# Tuning a nanobody against a DUF86 domain protein

The target is a DUF86 domain-containing protein from Rhodocyclaceae, and the binder is a 122-residue nanobody.

Target sequence: MSSKDPNVFLAHARDCLVRVQDYAVEGETFFLRDRKTQDAIYRNLEIVGQCIKDAGVDSLRSTHPEVDWRTIADFRNVLAHAYQSVKPEMVWAIIATETPRLLDALNRILDGWKP

Starting nanobody: QVQLQESGGGLVQPGGSLTLSCAASGYTENYILGGWFRQAPGKENEGVAAIVRSGGGKTYADSVKGRFTISRDNAKDTVYLRMNSLKPEDTAIYYCASLYVDEDGGPAALYWGQGTQVTVSS

Folding the sequences together gives this model.
Amino acid sequence: MSSKDPNVFLAHARDCLVRVQDYAVEGETFFLRDRKTQDAIYRNLEIVGQCIKDAGVDSLRSTHPEVDWRTIADFRNVLAHAYQSVKPEMVWAIIATETPRLLDALNRILDGWKP
Amino acid sequence: QVQLQESGGGLVQPGGSLTLSCAASGYTENYILGGWFRQAPGKENEGVAAIVRSGGGKTYADSVKGRFTISRDNAKDTVYLRMNSLKPEDTAIYYCASLYVDEDGGPAALYWGQGTQVTVSS
């Protein structure tokens, strides 16, 4: 392990969440019908979950208990393993409600942090 | 590995209220998200409401916003749909569906209940 600063992983997760929001700009109806947009969003959400795992789920739960870090990390497994059976309507629920909350939390956690 | 059982459907007059319940049994530790779908006669299945594990992430179809409320009791592994101000167009079979991850982090699966009938008629 060459780095011990979990904030490097959290910053990467934040970048991926910004991309998810950008890709979702055209709204739910477009997301539900456009496979390219779905694939791009799913890939970035998978990276977010991996970044949370790499930052340390147990440590994050201890220091920032307001976020459900384990659920975010577990969702990475959903995207990696059950991709074809995931209902896009359910993923949209995550995009619409959870990604803004996580992004806001990451901005608070990383406030003033420098690489 | 997870079974879902709906309850709470029935016949109600316009303007009335019902609360649907979706109780999960089996390996329910890794709930990710779930919700309610409905199918009216001659119509396609439509999403009604969804709730994520945290309880804070909720979405609703435009046709039910302000009238329906979704909630989850994590201790009982039960998702609720409180339906107020019911209209004839809400008449449908209501299905719950929930996404769970396997206990060892393997493939997630989408589970469906068998449905409960809601009829809104004067």

The site is mostly helical. Target Phe75, Val78, Met90, Ala93 and Ile94 offer nonpolar surface, alongside the charged Asp68, Lys87, Glu98 and Arg101. At the start, the binder's CDR1 rests on target Phe75, Met90 and Ile94. CDR2 meets target Asp68, Thr71, Ala93, Glu98 and Arg101, while CDR3 lies against target Val78, Lys87 and Met90.

Numbering is sequential along each chain and follows no antibody scheme. Each trial changes the best binder so far, called the incumbent, and is compared with it. All structures and outcomes are model predictions, untested by experiment.

## Trial 1: Gly56→Asn and Gly57→Arg

With Gly56→Asn and Gly57→Arg, the binder's predicted hold on the target loosens. In the incumbent, these CDR2 glycines hydrogen-bond through their backbones to target Arg101 and Glu98, respectively. The variant cannot be placed reliably, so its contacts are unknown. The new side chains may crowd the loop, but neither can be singled out. The starting design stays.

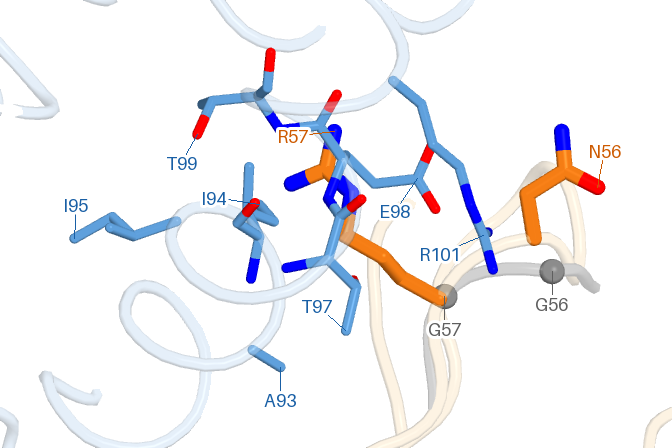
Gly56→Asn and Gly57→Arg are laid onto the earlier pose near target Thr97, Glu98 and Arg101, with old side chains gray, new ones orange and target residues blue. Here and below, any dashes link polar atoms that lie close in one sampled model; a bond that most other predictions lack is treated as absent in the text.

## Trial 2: Leu33→Ile

As a result of Leu33→Ile, predicted affinity is gained. This CDR1 residue lies against target Met90 and Ile94 both before and after, so its partners alone do not explain the gain. Isoleucine is the same size as leucine but branches nearer the backbone, which may fit this nonpolar patch better. Ile33 is carried forward.

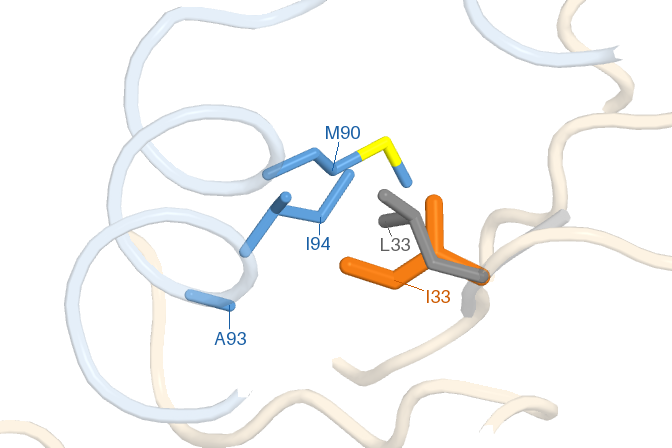
Leu33→Ile is shown beside target Met90, Ala93 and Ile94.

## Trial 3: Val52→Ile and Gly56→Arg

Val52→Ile and Gly56→Arg are evaluated together for binding, and the computed call is strongly favorable. In CDR2, Val52 touches target Glu98, whereas the larger Ile52 also reaches Met90 and Ile94. Gly56 only grazes target Arg101. Arg56 lies along target Thr97 and Arg101 and forms a salt bridge with Glu98.

The pose shifts, bringing binder Ile32 onto target Val78 and binder Ile33 onto target Val86. Added nonpolar contact and the salt bridge plausibly outweigh repulsion between the arginines, though each change's share is unknown. Both join the incumbent.

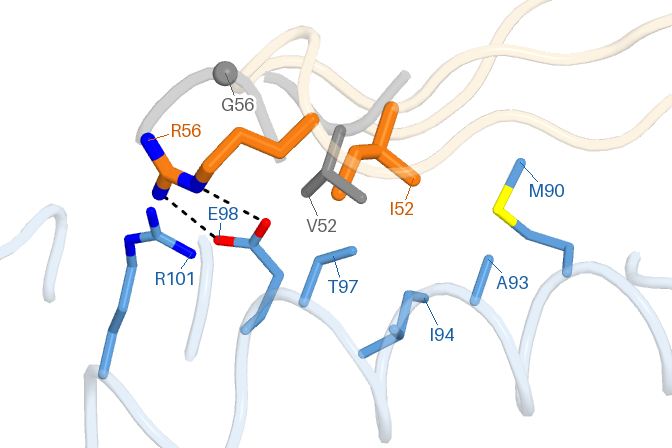
Val52→Ile and Gly56→Arg are shown with target Met90, Ile94, Thr97, Glu98 and Arg101.

## Trial 4: Ile33→Tyr

Ile33→Tyr is expected to weaken binding. Ile33 sits against target Val86 and Met90. Tyrosine keeps Met90, trades Val86 for Lys87, and hydrogen-bonds to the target backbone at Ser85 and Lys87. Meanwhile binder Ile52 leaves target Ile94. The new hydrogen bonds apparently do not repay the cost of fitting a bulky ring here. Ile33 stays.

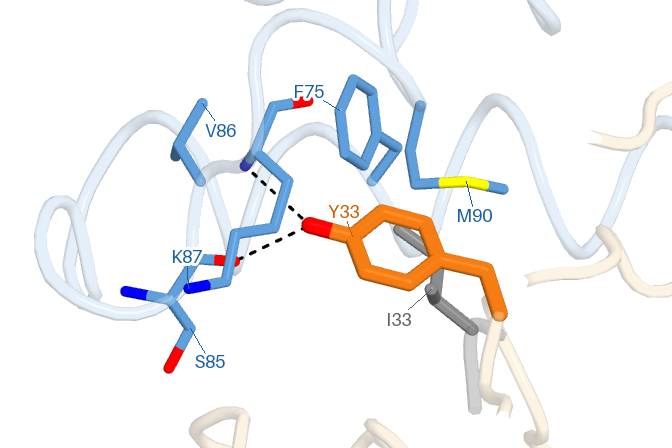
Ile33→Tyr is shown among target Ser85, Val86, Lys87 and Met90.

## Trial 5: Arg53→Met and Leu99→Phe

The variant with Arg53→Met and Leu99→Phe is predicted to bind far less avidly than the incumbent. In CDR2, Met53 keeps arginine's contact with target Thr71 but loses the salt bridge to Asp68. In CDR3, Phe99 extends leucine's contact with target Val78 to Ala82, Ser85, Val86 and Met90. Wider contact does not rescue the pair, and either the lost charge or the ring's bulk could be responsible. Neither change is kept.

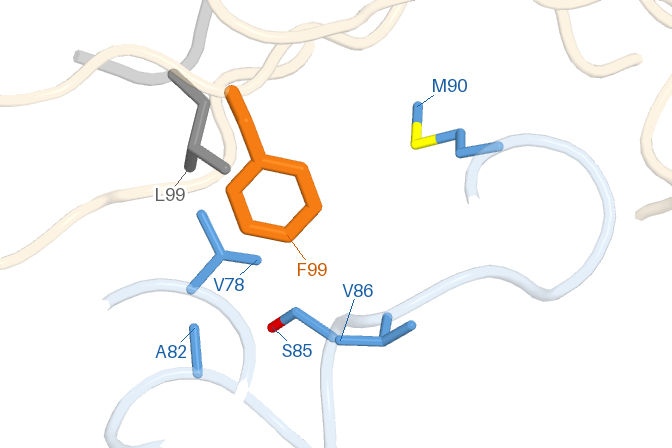
Leu99→Phe is shown with target Val78, Ala82, Ser85, Val86 and Met90.

## Trial 6: Arg56→Leu and Glu103→Trp

The modelled interaction of the Arg56→Leu, Glu103→Trp variant loses much strength against the incumbent. Leu56 gives up the salt bridge to target Glu98 and the contact with Thr97, and only brushes Arg101. In CDR3, Glu103 touches target Arg70 and makes a backbone hydrogen bond to it, whereas Trp103 finds no lasting partner. Relieving repulsion from target Arg101 seems not to offset these losses. The incumbent stands.

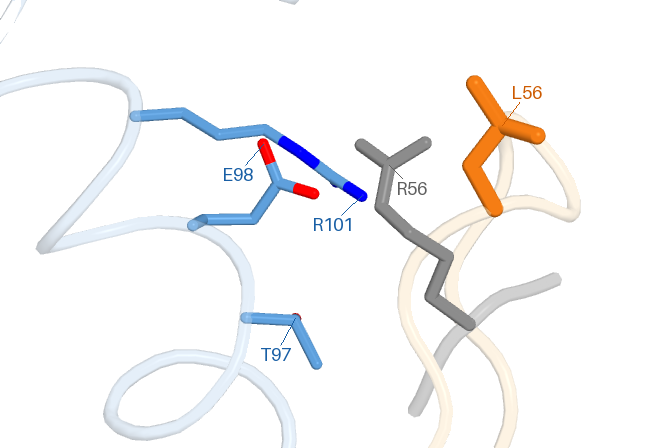
Arg56→Leu is shown beside target Thr97, Glu98 and Arg101.

## Trial 7: Leu99→Lys and Gly105→Phe

With Leu99→Lys and Gly105→Phe, both in CDR3, the predicted hold loosens. Binder position 99 moves from target Val78 to His81. Gly105's backbone hydrogen bond to target Asn77 disappears, and Phe105 instead meets target Lys53 and Val57 in a shifted pose. Lysine may suit a nonpolar partner poorly, or the ring may displace the loop. Both changes are dropped.

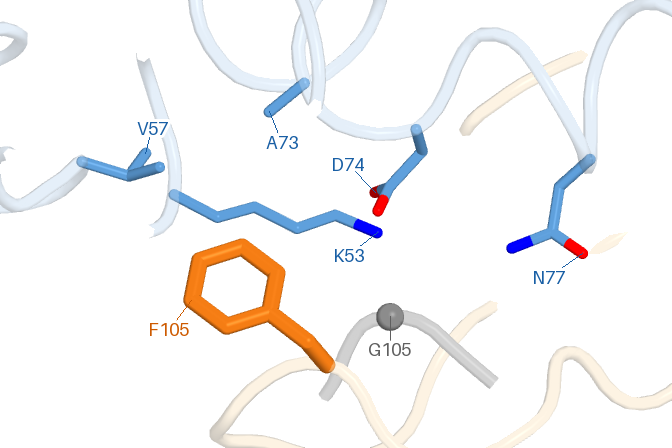
Gly105→Phe is shown with target Lys53, Val57 and Asn77.

## Trial 8: Ile33→Leu and Ala108→Val

As a result of Ile33→Leu and Ala108→Val, much predicted affinity is lost. Leu33 keeps target Met90 but exchanges Val86 for Phe75. In CDR3, Val108 adds target Asn77 and Ala82 to alanine's contact with Val78. Binder Ile52 and Thr59 both lose target Met90. The result agrees with the preference for isoleucine in trial 2, although Val108 may contribute. Neither change is kept.

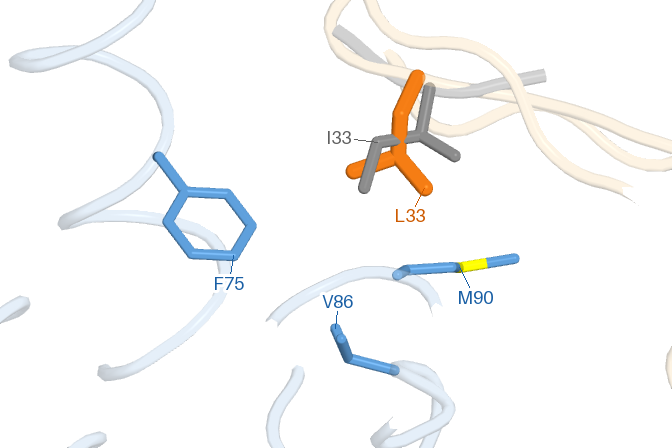
Ile33→Leu is shown among target Phe75, Val86 and Met90.

## Trial 9: Arg53→Tyr and Asp102→Arg

Arg53→Tyr and Asp102→Arg are evaluated for binding, and the computed call is strongly unfavorable. Tyr53 still meets target Asp68 and Thr71, but a hydrogen bond replaces the salt bridge. In CDR3, Asp102 skims target Arg70, while Arg102 has no stable contact. The pose also shifts. As in trial 5, removing the charge at binder position 53 is a plausible cost, though placing a positive charge near target Arg70 could also matter. The incumbent stands.

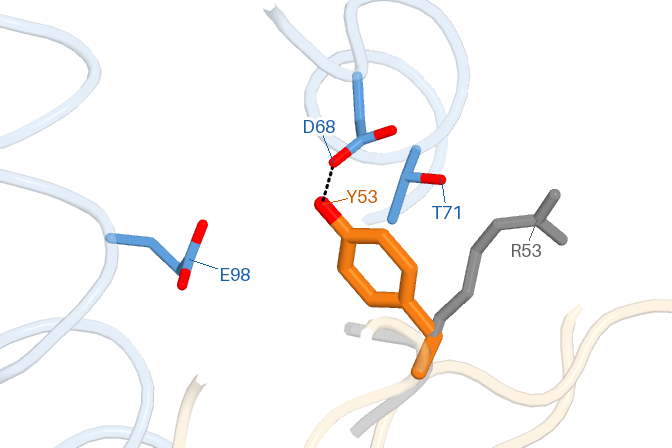
Arg53→Tyr is shown with target Asp68, Thr71 and Glu98.

## Trial 10: Ile32→Val

Ile32→Val is expected to leave binding about as it is. This CDR1 residue keeps target Val78 and swaps Asp74 for Phe75. Binder Ile33 also gains target Phe75, while binder Glu103 loses its backbone hydrogen bond to target Arg70. The position seems to tolerate a smaller side chain with the same branching. Ile32 stays.

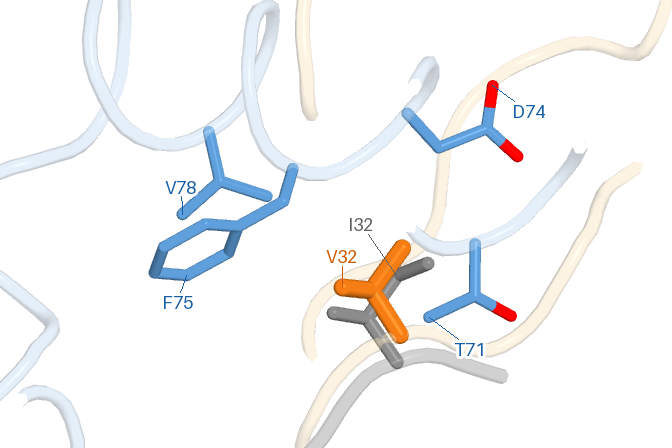
Ile32→Val is shown beside target Asp74, Phe75 and Val78.

## Trial 11: Ile32→Leu and Gly57→Ile

In the model, the variant with Ile32→Leu and Gly57→Ile binds far less avidly than the incumbent. Leu32 adds target Phe75 to Asp74 and Val78. Gly57 only skims target Met90, Ala93, Thr97 and Glu98, whereas Ile57 presses on them and on Ile94. Binder Ile52, however, loses target Met90, Ile94 and Glu98. This suggests that Ile57 gains its contacts by displacing a well-seated neighbor, although its effect is not isolated. Both changes are dropped.

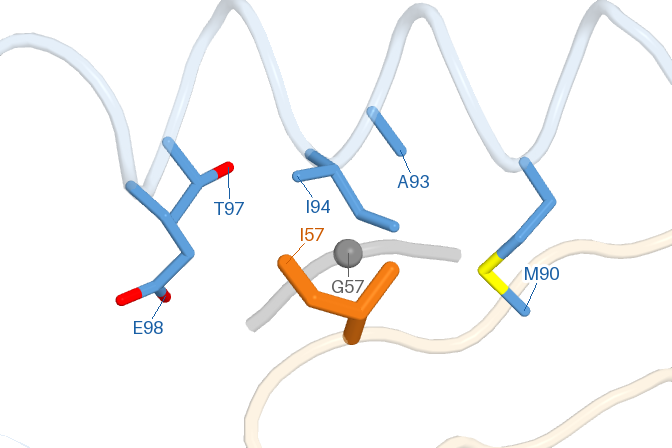
Gly57→Ile is shown with target Met90, Ala93, Ile94, Thr97 and Glu98.

## Trial 12: Ile32→Leu and Leu110→Glu

The predicted interaction of the Ile32→Leu, Leu110→Glu variant is far weaker than the incumbent's. Leu32 keeps target Asp74 but leaves Val78 for Thr71 and Phe75. In CDR3, Leu110 grazes target Ser85, and Glu110 merely brushes Ser85 and Lys87, forming no salt bridge. The pose shifts, and binder Arg53 switches from target Asp68 to Asp74. An unpaired charge may be costly, and Leu32, shared with trial 11, is also suspect. Neither is kept.

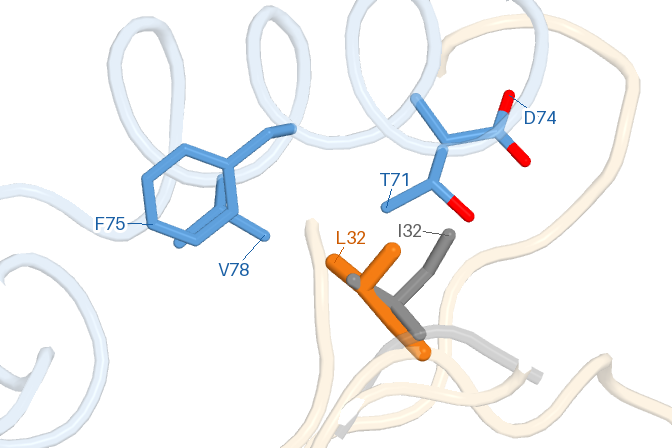
Ile32→Leu is shown among target Thr71, Asp74, Phe75 and Val78.

## Trial 13: Ile33→Gly and Ile51→Arg

With Ile33→Gly and Ile51→Arg, the modelled hold loosens sharply. Glycine removes the side chain that rests on target Val86 and Met90. Arginine puts a charge at a CDR2 position that only just reaches target Met90. No dependable pose emerges, so lost packing and a disturbed loop remain conjectures. The incumbent stands.

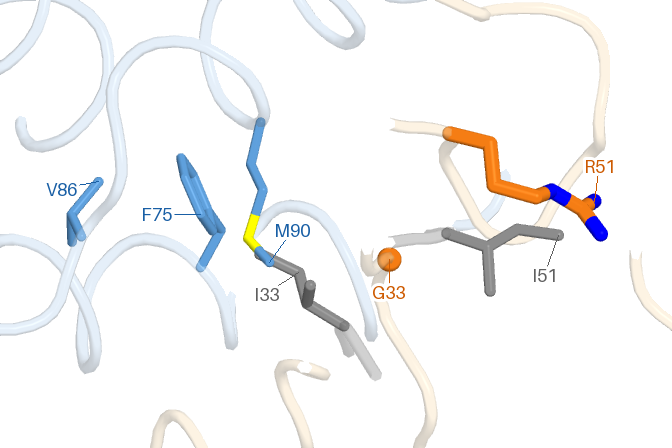
Ile33→Gly and Ile51→Arg are shown with target Phe75, Val86 and Met90.

## Trial 14: Ala50→Leu and Ser54→Asn

As a result of Ala50→Leu and Ser54→Asn, both in CDR2, predicted affinity is gained. Ala50 hardly reaches target Met90, whereas Leu50 settles against Glu89 and Met90. Asn54 keeps serine's hydrogen bond to target Glu98 and adds one to Asp68, which suits a longer side chain ending in an amide donor.

The pose shifts. Binder Phe37, in the framework, meets target Lys87 and Glu89, and binder Arg53 bonds to the backbone of target Arg70. Binder Ile52 loses target Met90 and binder Ile33 loses target Val86, so those contacts appear dispensable. Either change could supply the gain, and both are carried forward.

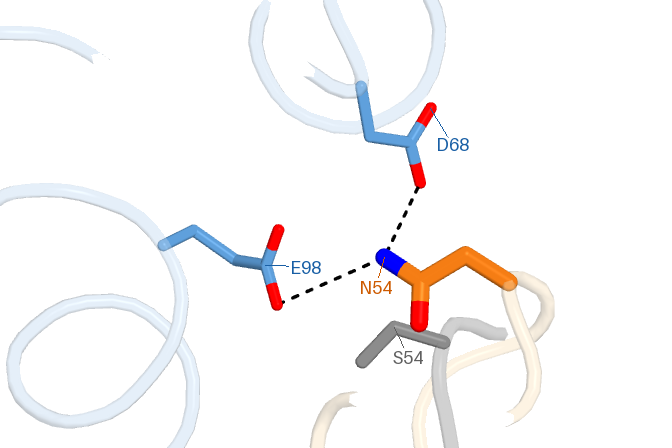
Ser54→Asn is shown with target Asp68 and Glu98.

## Trial 15: Asn30→Trp and Gly57→Leu

Asn30→Trp and Gly57→Leu are evaluated for binding, and the computed call is strongly unfavorable. Asn30 in CDR1 has no regular partner, and Gly57 lightly touches target Thr97 and Glu98. The variant's placement is too uncertain to assign contacts. Every replacement of Gly57 so far accompanies a loss, suggesting little room there, though each comes with another change. The incumbent stands.

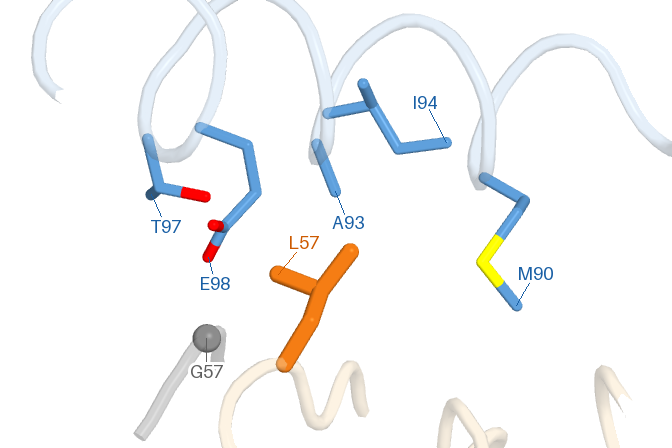
Gly57→Leu is shown near target Ala93, Ile94, Thr97 and Glu98.

## Trial 16: Leu50→Ile and Leu110→Val

Leu50→Ile and Leu110→Val are expected to leave binding roughly unchanged. Ile50 keeps target Glu89 and Met90 and adds Ala93. The shorter Val110 keeps target Ser85 but loses Met90. Elsewhere, binder Ile33 gains target Phe75 and Ile94, while binder Leu99 leaves target Met90. These gains and losses may cancel. Both leucines stay.

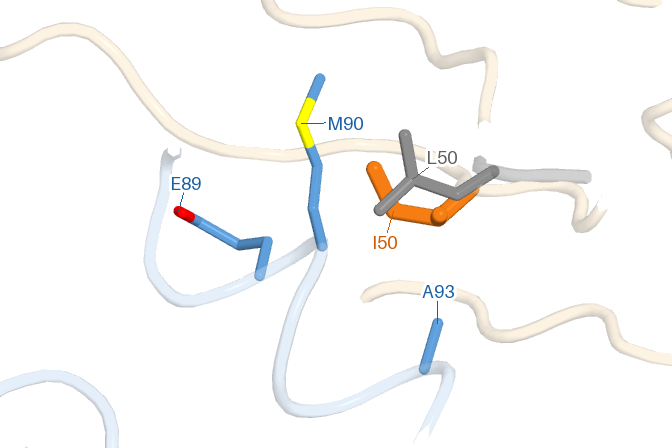
Leu50→Ile is shown beside target Glu89, Met90 and Ala93.

## Trial 17: Ile33→Ser and Thr59→Asn

The variant with Ile33→Ser and Thr59→Asn is predicted to bind far less avidly than the incumbent. Small, polar Ser33 scarcely reaches target Met90, on which isoleucine rests. In CDR2, Asn59 keeps threonine's contact with target Ala93 and adds a hydrogen bond to target Glu28. Lost packing at binder position 33 seems the likelier cause, but Asn59 cannot be excluded. Neither change is kept.

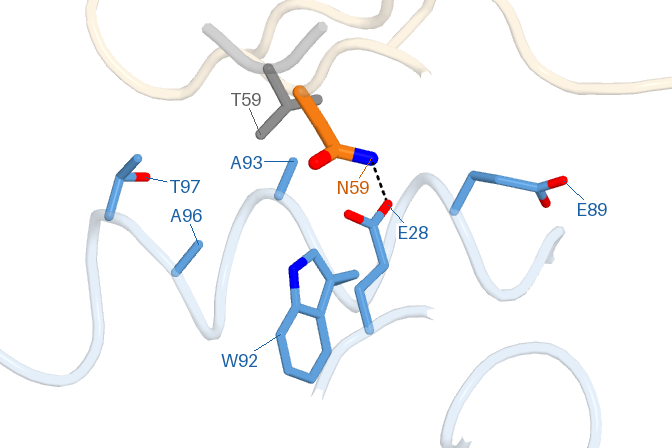
Thr59→Asn is shown with target Glu28, Glu89, Trp92 and Ala93.

## Trial 18: Arg53→Leu and Gly105→Arg

The modelled interaction of the Arg53→Leu, Gly105→Arg variant loses much strength against the incumbent. Arg53 now forms a salt bridge with target Asp74 and hydrogen-bonds to Thr71 and the Arg70 backbone. Leu53 touches target Thr71 and Glu98 but supplies none of those bonds. Gly105 skims target Asn77 and His81, whereas Arg105 brings its charge near target Lys53. Binder Asn54 also loses its bond to target Glu98. Both lost pairing and new repulsion may contribute. The incumbent stands.

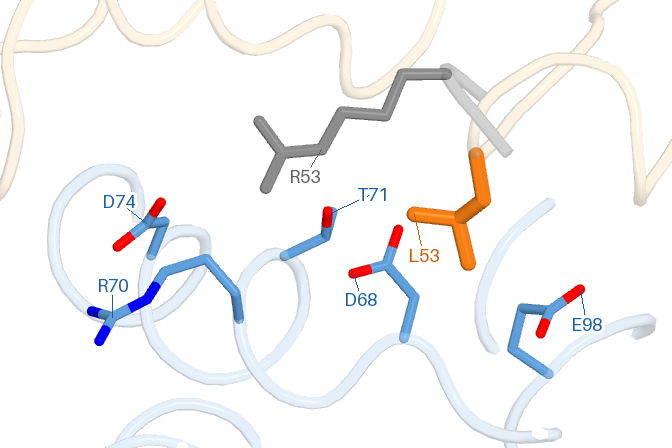
Arg53→Leu is shown among target Arg70, Thr71, Asp74 and Glu98.

## Trial 19: Asn54→Trp and Ala108→Gly

With Asn54→Trp and Ala108→Gly, the predicted hold loosens greatly. Trp54 loses asparagine's hydrogen bonds to target Asp68 and Glu98 and makes no lasting contact. Gly108 retains only a trace of alanine's contact with target Val78. Binder Arg53 also loses its bond to target Arg70. The ring may be too large for this acidic spot, while glycine offers too little nonpolar surface. Both changes are dropped.

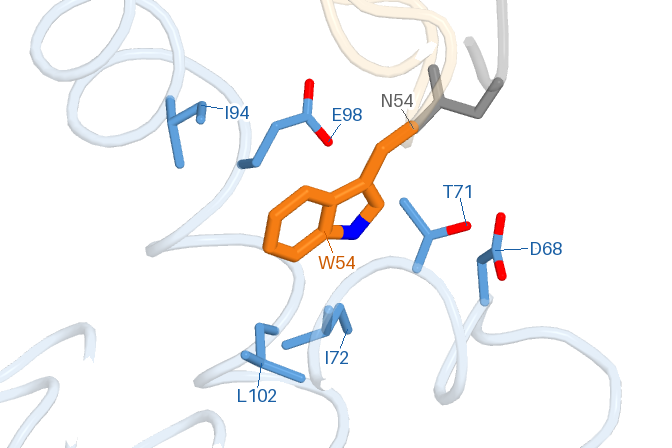
Asn54→Trp is shown with target Asp68, Thr71, Ile94 and Glu98.

## The final design

The best design is the trial 14 variant, carrying Leu33→Ile, Ala50→Leu, Val52→Ile, Ser54→Asn and Gly56→Arg. It is predicted to bind far better than the start, and its interface is modelled with confidence.

Final sequence: QVQLQESGGGLVQPGGSLTLSCAASGYTENYIIGGWFRQAPGKENEGVALIIRNGRGKTYADSVKGRFTISRDNAKDTVYLRMNSLKPEDTAIYYCASLYVDEDGGPAALYWGQGTQVTVSS

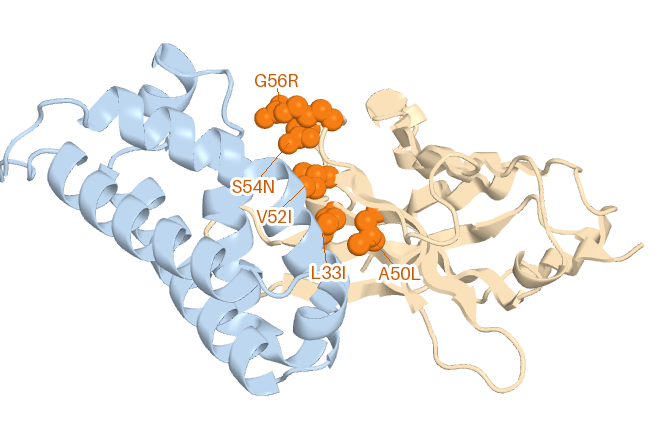
The final complex is shown with the target pale blue, the binder pale orange and side chains that differ from the start as orange spheres.

## What this target wants from a binder

The predictions favor aliphatic side chains around target Met90 and Ile94. Binder Ile33 has the clearest support, outperforming leucine and tyrosine in single changes. Binder Leu50 and Ile52 extend this coverage, though each arrives as part of a pair.

At the acidic patch, the predictions favor positive charges and hydrogen-bond donors in CDR2. Binder Arg53 pairs with target Asp68 or Asp74, depending on the pose. Binder Asn54 links target Asp68 and Glu98, and binder Arg56 pairs with target Glu98 despite the nearby target Arg101.

Nonpolar residues complete the modelled interface. Binder Ile32 and Val101 rest on target Asp74, and binder Leu99 and Ala108 on target Val78. Binder Leu110 meets target Ser85 and Met90, and framework Phe37 and Trp112 meet target Lys87. Binder Val32 appears tolerated, as does Ile50 together with Val110.

The predictions disfavor tyrosine at binder position 33. Less certainly, because the changes come in pairs, they also disfavor glycine or serine there, leucine at 32, replacing Gly57 or Gly105, removing the charge at 53 or 56, a large ring at 54, and a charge at 99 or 110. Extra contact is a poor guide by itself, especially when it comes with a lost salt bridge or a displaced neighbor.